User: The target is a DRBM domain-containing protein from leotiomyceta.

Target sequence: MATKSHNTWQEELAAECRKLRIPTPAFNIVSDRRGGRTAWSATVTIQGQNLAARYWYDGQYLNNAKEDVAEVACTRLRSPSIASSRPQGAQGGNGGGWGR

Starting nanobody, numbered sequentially: QVQLVESGGGSVQPGESLRLSCQASGRISIFKLLAWYRQAPGKQRELVARINSKGGSLYGDSAWGRFTISRDNTRNTVYLQMTSLNVEDTAVYYCNGSTGETGRDSDAESYWGRGTQVTVSS

The predicted pose of the binder on its target:
């Protein structure tokens, strides 16, 4: 049986959520049809913010869409500026755009 | 050492098509990931499309539906078929090859072409 060399971004995200004592998020799979082709992406909601994967994927690679948005989410949760940008009384807002 | 050389750029009018080619001086089968990036003046380089060794592909939102990446291992070439071009597609397009499948492969090597200019103007 092959040995993993490192954690997936989905595993990293779950671990980060446990460390921060927030619920492990659910992934939402989305699709889009353009030019006669269908592609897939993913979103996740964390503390009221909807985060999106950066790219559109071939359907047989759906797990890569989840890995994409998990990386976006981990990067967001690990950013030093997030802890200081929401003063007392502010509600979590929806992020409006796709992450980059 | 592998060199990547892009070709097929040029000037076209909006709505027209172009096919970019990227030829490797060695076997492209060493690359786990092959990609096209682009950079317009004053903007950061952005991923346009990427294809893995099994033929799976991904696209940036502006390319999705209009562009198609493909690879031909026998010709050691990766292609970007571009259709329905608009002025916002004007950029230098770069070919990129990586020997690792993710950014987590510490031994992965990354190779870049010198770019080919695509200009879309009426």
């Amino acid at each position: 049986m092959a040995t993993k060399s490192h954690n997936t971004w989905q595993e990293e995200l779950a671990a980060e959520c446990r460390k921060l004592r927030i619920p492990t998020p659910a992934f939402n799979i989305v699709s889009d049809r353009r030019g006669g082709r269908t592609a897939w992406s993913a979103t996740v909601t964390i503390q009221g913010q909807n985060l999106a994967a950066r790219y559109w994927y071939d359907g047989q690679y759906l797990n890569n869409a989840k890995e994409d948005v998990a990386e976006v989410a981990c990067t967001r949760l690990r950013s030093p500026s997030i802890a200081s940008s929401r003063p007392q009384g502010a509600q979590g807002g929806n992020g409006g755009g796709w992450g980059r | 050492q592998v060199q990547l050389v892009e070709s097929g750029g040029g000037s076209v009018q909006p709505g027209e098509s172009l096919r970019l080619s990227c030829q490797a001086s060695g076997r492209i089968s060493i690359f786990k990931l092959l990609a096209w990036y682009r950079q317009a003046p004053g903007k950061q380089r952005e991923l346009v499309a990427r294809i893995n060794s099994k033929g799976g592909s991904l696209y940036g939102d502006s390319a999705w539906g209009r562009f198609t990446i493909s690879r031909d291992n026998t010709r050691n070439t990766v292609y970007l078929q571009m259709t329905s071009l608009n002025v916002e597609d004007t950029a230098v397009y770069y070919c990129n090859g990586s020997t690792g499948e993710t950014g987590r492969d510490s031994d992965a090597e990354s190779y870049w072409g010198r770019g080919t200019q695509v200009t879309v103007s009426s």

Model: All structures here, and all verdicts on whether an edit helps binding, are computed rather than measured.

User: The binder's Ser57, in CDR2, makes a backbone-to-backbone hydrogen bond with the target's Asp58. What is the net effect of S57G on binding?

Model: A predicted net loss. Gly57 keeps that bond, but the pose shifts and the binder's Gly56 loses its hydrogen bond to target Tyr61. Glycine may leave this stretch too flexible.

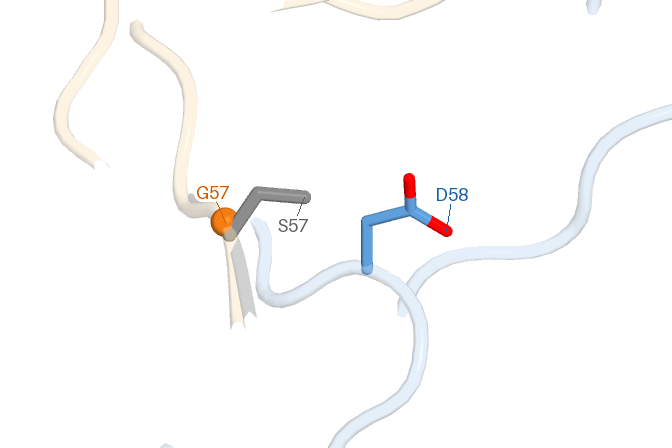
S57G beside target Asp58, with old side chains in gray, new ones in orange and target residues in blue. Throughout, dashed lines are the polar contacts of just the one model drawn; only those that persist from model to model count as bonds in the text.

User: In CDR2, Leu58 rests against target Tyr55 and Tyr57, and Tyr59 pairs its backbone with target Trp56. Does L58V with Y59L reduce affinity?

Model: Yes, predicted affinity falls sharply, and no reliable binding arrangement emerges. Smaller side chains may fit this aromatic patch poorly, though either edit could be responsible.

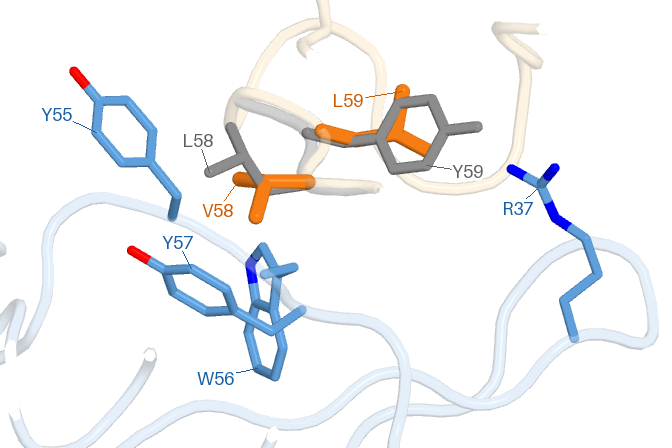
L58V and Y59L laid onto the earlier pose, near target Arg37, Tyr55, Trp56 and Tyr57.

User: I need a binder at least as good as the incumbent. Does S57A with L58V, changing the residues that meet target Asp58, Tyr55 and Tyr57, clear that bar?

Model: No, it is predicted to fall far short, with no dependable pose. Both designs containing Val58 fare badly, casting suspicion on its short, branched side chain, but neither isolates it.

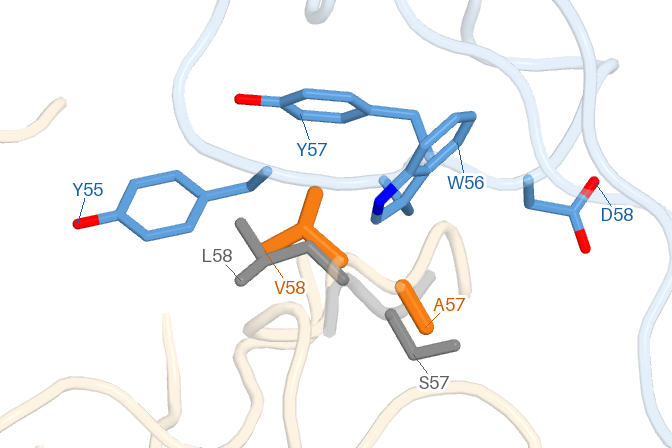
S57A and L58V near target Tyr55, Trp56, Tyr57 and Asp58.

User: Gly100 in CDR3 has no lasting contact with the target. What is the net effect of G100S?

Model: Essentially none is predicted. The pose moves, but serine finds no steady partner either. The starting design remains the incumbent.

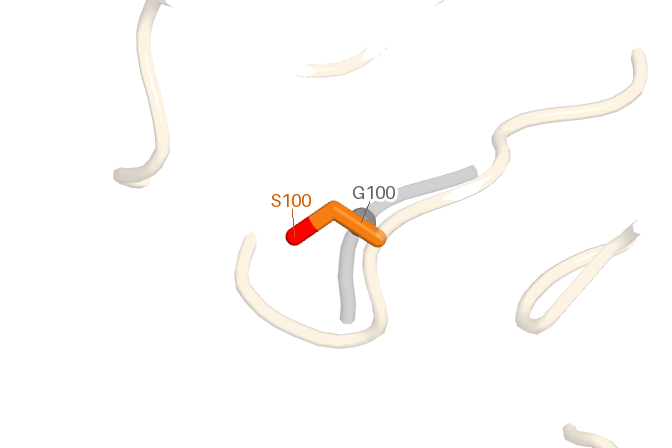
G100S, with no target residue close enough to draw.

User: Gly103, also in CDR3, likewise lacks a steady contact. Does G103T reduce affinity?

Model: No, predicted affinity increases, and this becomes the incumbent. Thr103 shows no consistent contact here, and the shifted pose loses the bond from binder Gly56 to target Tyr61, so contacts don't explain the gain. Threonine might restrain the loop.

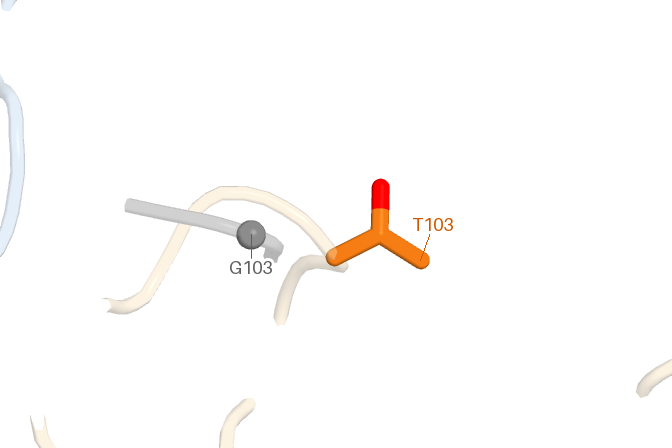
G103T with the old binder laid onto the new pose, and no target residue close enough to draw.

User: Asn52 in CDR2 grazes target Tyr61, while Ser110 in CDR3 has no regular partner. Does N52D with S110D at least equal the incumbent?

Model: Yes, it is predicted to match it, so neither edit is kept. The pose shifts, yet Asp52 still only brushes Tyr61 and Asp110 stays unengaged.

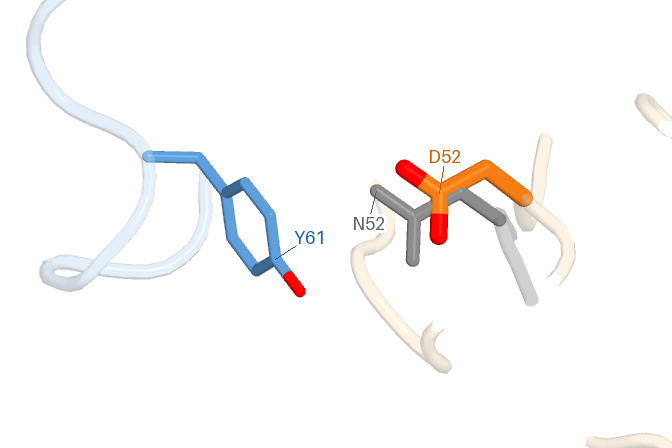
N52D near target Tyr61.

User: In CDR2, Lys54 skims target Tyr61, and Leu58 lies against target Tyr55 and Tyr57. In CDR3, Arg104 hydrogen-bonds to the target's Asn7 backbone, leans on Trp9 and forms a salt bridge with Glu12. What do K54D, L58P and R104P do together?

Model: They give a predicted net gain, and all are carried forward. Asp54 settles against Tyr61 and hydrogen-bonds to target Asn64, Pro58 retains both tyrosines, and Pro104 nestles among Asn7, Thr8, Trp9 and Glu12.

In the shifted pose, binder Thr102 gains a backbone hydrogen bond to Trp9. Framework Trp64 trades its hydrogen bond to target Asp32 for packing against Asp32 and Arg33, while binder Ser57 and Phe67 lose backbone bonds. The prolines may stiffen their loops while offering nonpolar rings to aromatic neighbors, but no edit can be credited alone.

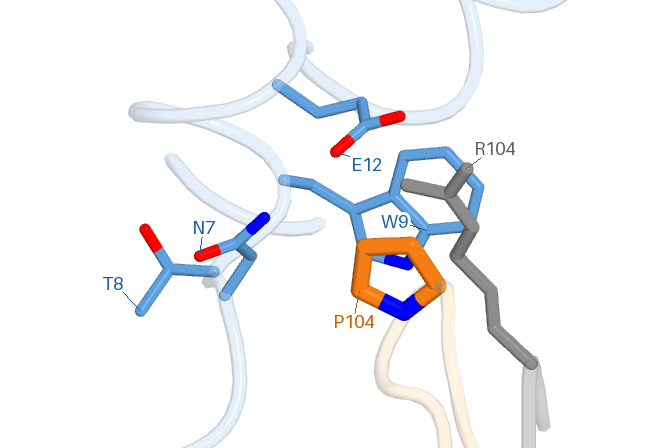
R104P with the old binder laid onto the new pose, among target Asn7, Thr8, Trp9 and Glu12.

User: Asp54 now engages target Tyr61 and Asn64, Gly55 just reaches Tyr61, and Pro58 meets the target's tyrosine pair. Do D54L, G55L and P58G in CDR2 reduce affinity?

Model: Yes, predicted affinity drops steeply, leaving no trustworthy pose. Leucine cannot reproduce the aspartate's hydrogen bond and glycine has no side chain for the tyrosines, so several causes are plausible.

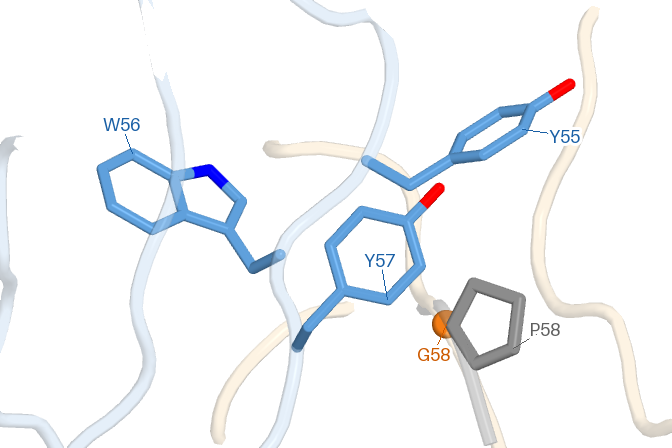
P58G near target Tyr55, Trp56 and Tyr57.

User: Does G55P alone, at that glancing contact with target Tyr61, keep up with the incumbent?

Model: No, it is expected to fall far short, and its placement is uncertain. Since Gly55 contributes little contact, the loop probably needs a backbone shape that glycine allows and proline forbids.

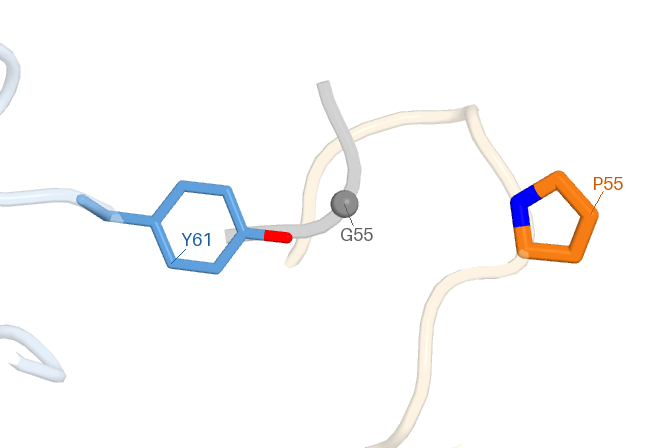
G55P laid onto the earlier pose, near target Tyr61.

User: What is the net effect of D54E, which lengthens the acid that meets target Tyr61 and Asn64?

Model: A large predicted loss, with no convincing pose. The charge is unchanged, so aspartate's shorter reach probably matters, whether for bonding to Asn64 or for shaping the loop.

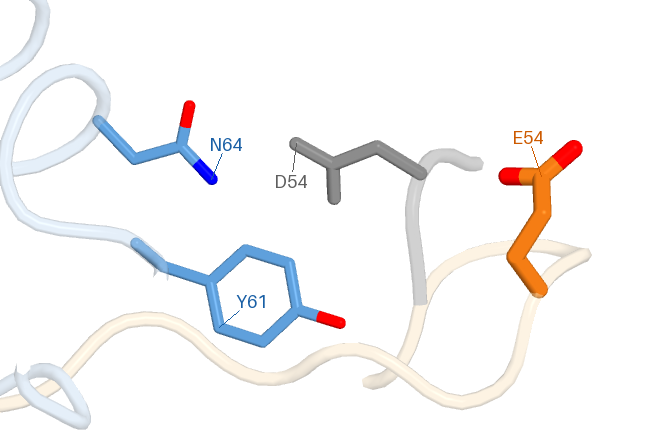
D54E laid onto the earlier pose, near target Tyr61 and Asn64.

User: Pro104 sits among target Asn7, Thr8, Trp9 and Glu12. Does P104I reduce affinity?

Model: Yes, greatly, according to the prediction, which finds no settled pose. Isoleucine is also nonpolar, so proline's compact ring or backbone constraint seems to count for more than hydrophobicity.

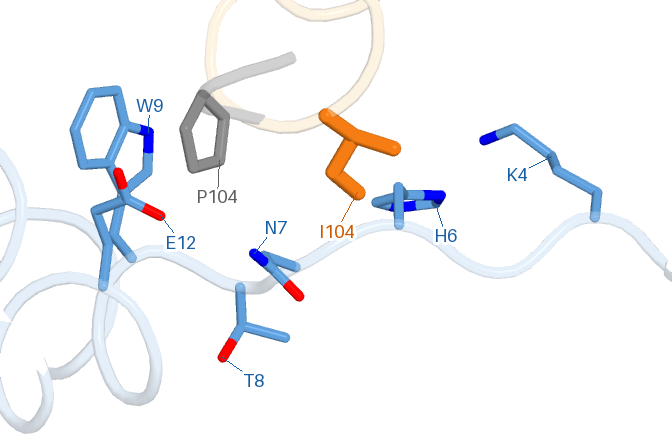
P104I laid onto the earlier pose, near target Asn7, Thr8, Trp9 and Glu12.

User: Asp54 holds target Tyr61 and Asn64, and in the incumbent Thr103 rests on target His6. Does reverting both, with D54K and T103G, meet the incumbent's standard?

Model: No, it is predicted to fall well below. Lys54 only grazes Tyr61, without the Asn64 bond, and Gly103 only brushes target Trp9. The pose shifts, costing binder Thr102 its bond to Trp9 and binder Trp64 its contact with target Asp32 and Arg33. The prolines apparently cannot sustain the gain by themselves.

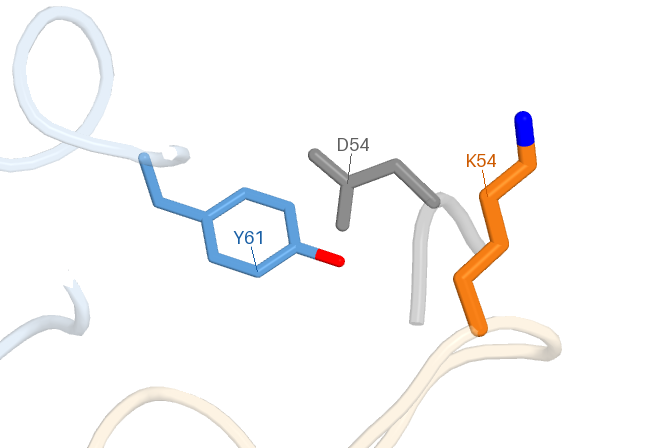
D54K with the old binder laid onto the new pose, near target Tyr61.

User: Gly55 skims target Tyr61, Pro58 lies on the tyrosine pair, and Pro104 fits the patch around target Trp9. What is the net effect of G55R, P58Y and P104R?

Model: A large predicted loss. Arg55 hardly reaches Tyr61, Tyr58 keeps both tyrosines, and Arg104 retains only Trp9. As the pose moves, binder Asp54 lets go of Tyr61 and Asn64, and binder Trp64 of target Arg33. The bulkier residues may disturb both loops.

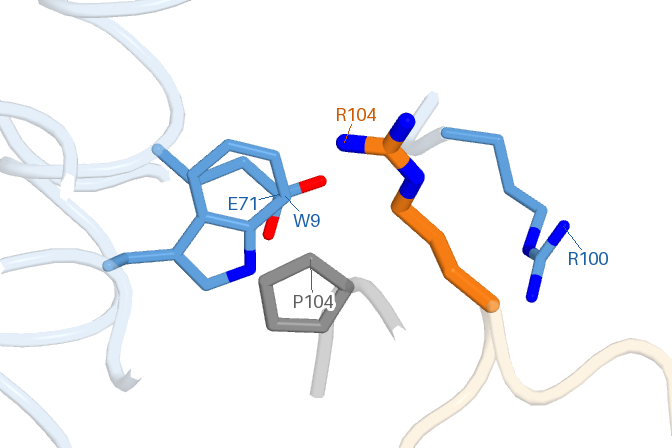
P104R with the old binder laid onto the new pose, near target Trp9, Glu71 and Arg100.

User: Pro58 contacts the tyrosine pair, while Tyr59 and CDR3's Thr102 make backbone hydrogen bonds to target Trp56 and Trp9, respectively. Do P58L, Y59D and T102Y reduce affinity?

Model: Yes, predicted affinity falls heavily, and no pose is credible. Leu58 served in earlier designs, making the other edits likelier causes. Even residues that bond through their backbone may need a suitable side chain.

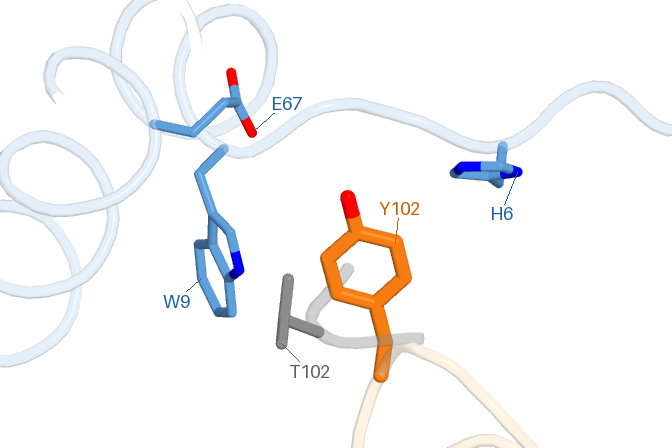
T102Y laid onto the earlier pose, near target His6, Trp9 and Glu67.

User: Ser57 now only brushes target Trp56, Pro58 meets the tyrosine pair, and Thr103 touches target His6. Is a design with S57F, P58R and T103L at least as good as the incumbent?

Model: Yes, it is predicted to be about level, so the incumbent stays. Phe57 lies against target Ala39, Tyr57 and Asp58 and restores the backbone bond to Asp58. Arg58 keeps the tyrosines, and binder Tyr59 gains a hydrogen bond to target Arg37.

However, in the shifted pose Leu103 has no steady partner, Asp54 loses its bond to target Asn64, and framework Asp61 loses its salt bridge and backbone bond to target Arg34. Gains and losses plausibly cancel.

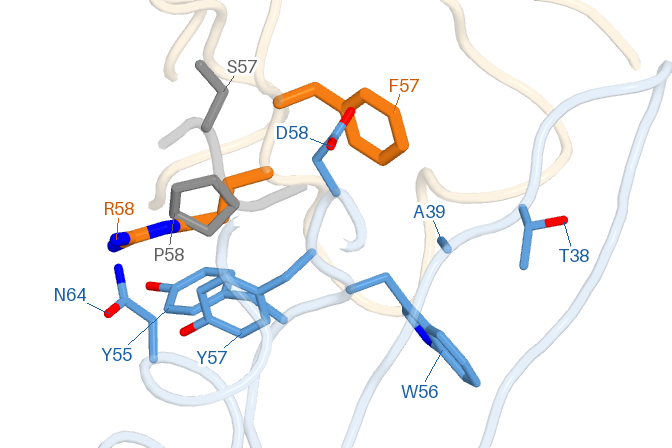
S57F and P58R near target Ala39, Tyr55, Tyr57 and Asp58.

User: Tyr59 pairs with target Trp56, Thr103 rests on target His6, and CDR3's Asp105 skims target Ser5, His6 and Asn7. What is the net effect of Y59W, T103V and D105N?

Model: A large predicted loss, without a reliable pose. Tryptophan may be too bulky here, but the simultaneous removal of a hydroxyl and a charge from CDR3 leaves the cause open.

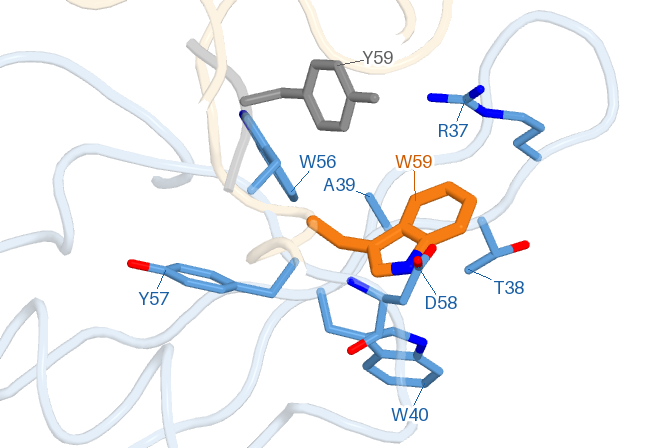
Y59W laid onto the earlier pose, near target Arg37, Trp56 and Tyr57.

User: Neither Glu101 nor Ser110 in CDR3 has a steady target contact. Does E101D with S110D reduce affinity?

Model: No, predicted affinity rises, and both edits join the incumbent. Asp101 stays unengaged and Asp110 just reaches target Arg100. Binder Trp64 loses contact with target Asp32 and Arg33, and Thr103 with target His6. Charge attraction to Arg100 might help, but S110D brought no gain earlier alongside N52D, and the contacts explain little.

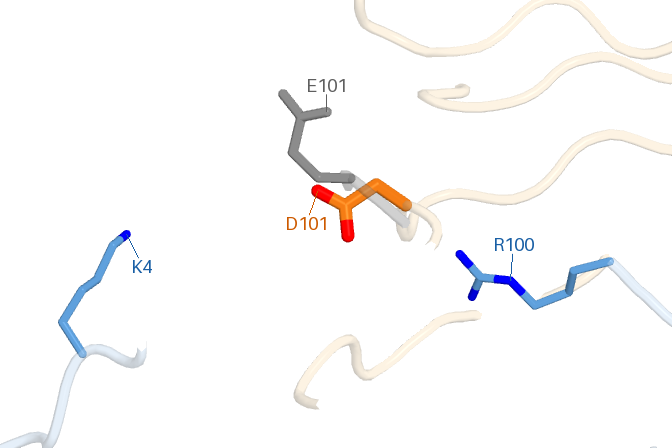
E101D near target Lys4 and Arg100.

User: Ile28 in CDR1 makes no lasting target contact. Does I28L hold the incumbent's level?

Model: Yes, it is predicted to match it, and is not kept. Leu28 also stays off the target. Binder Trp64 regains contact with target Asp32 and Arg33, suggesting those contacts count for little.

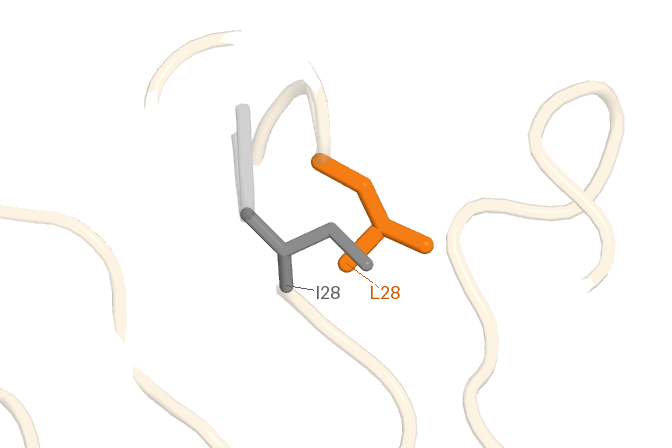
I28L, with no target residue close enough to draw.

User: Tyr59 bonds to the backbone of target Trp56, and Pro104 nestles by target Trp9. What is the net effect of Y59E with P104F?

Model: A large predicted loss, with no dependable pose. Phenylalanine lacks the proline ring's constraint, and glutamate puts a charge beside an aromatic patch. Either could be to blame.

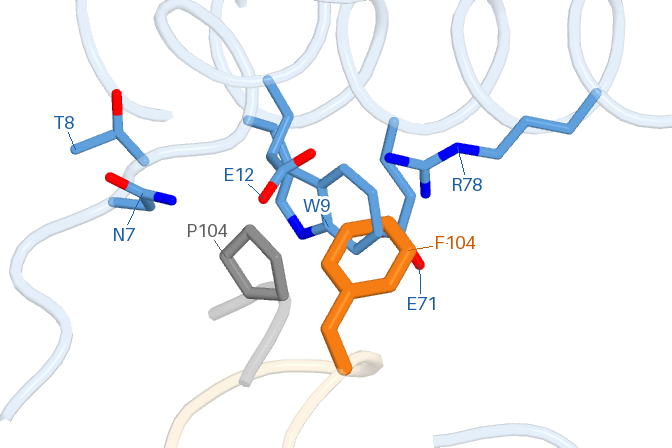
P104F laid onto the earlier pose, near target Asn7, Thr8, Trp9 and Glu12.

User: Which design is best overall?

Model: The one carrying K54D, L58P, E101D, G103T, R104P and S110D. It is predicted to bind far better than the start, with a confidently modelled interface.

Its sequence: QVQLVESGGGSVQPGESLRLSCQASGRISIFKLLAWYRQAPGKQRELVARINSDGGSPYGDSAWGRFTISRDNTRNTVYLQMTSLNVEDTAVYYCNGSTGDTTPDSDAEDYWGRGTQVTVSS

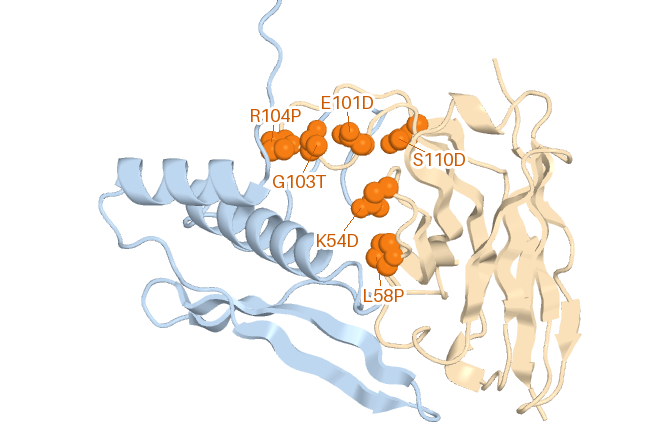
The whole final complex, with the target pale blue, the binder pale orange and side chains that differ from the start as orange spheres.

User: What does this target want from a binder?

Model: In CDR2, the predictions favor a short acid, Asp54, against target Tyr61 and Asn64, followed by Gly55. Pro58 covers target Tyr55 and Tyr57, though leucine and arginine can serve in some settings. Tyr59 pairs with the backbone of target Trp56, and every design replacing it fares badly, always alongside other edits.

In CDR3, they favor compact Pro104 against the target's Asn7, Thr8, Trp9 and Glu12, with Thr102 bonding to Trp9. Threonine is preferred to glycine at 103, and aspartates at 101 and 110 help as a pair.

Other modelled contacts come from residues never edited. Binder Trp64 spreads its large ring over target Arg34, Arg37, Thr38, Ala39 and Trp56, while binder Asp61 forms a salt bridge with Arg34 despite the nearby like charge of target Asp32. Binder Leu47 meets target Tyr55, Leu33 and Tyr37 meet target Arg100, and Trp112 meets target Trp98.

The clearest things to avoid, each predicted to hurt on its own, are glutamate at binder position 54, proline at 55, glycine at 57 and isoleucine at 104.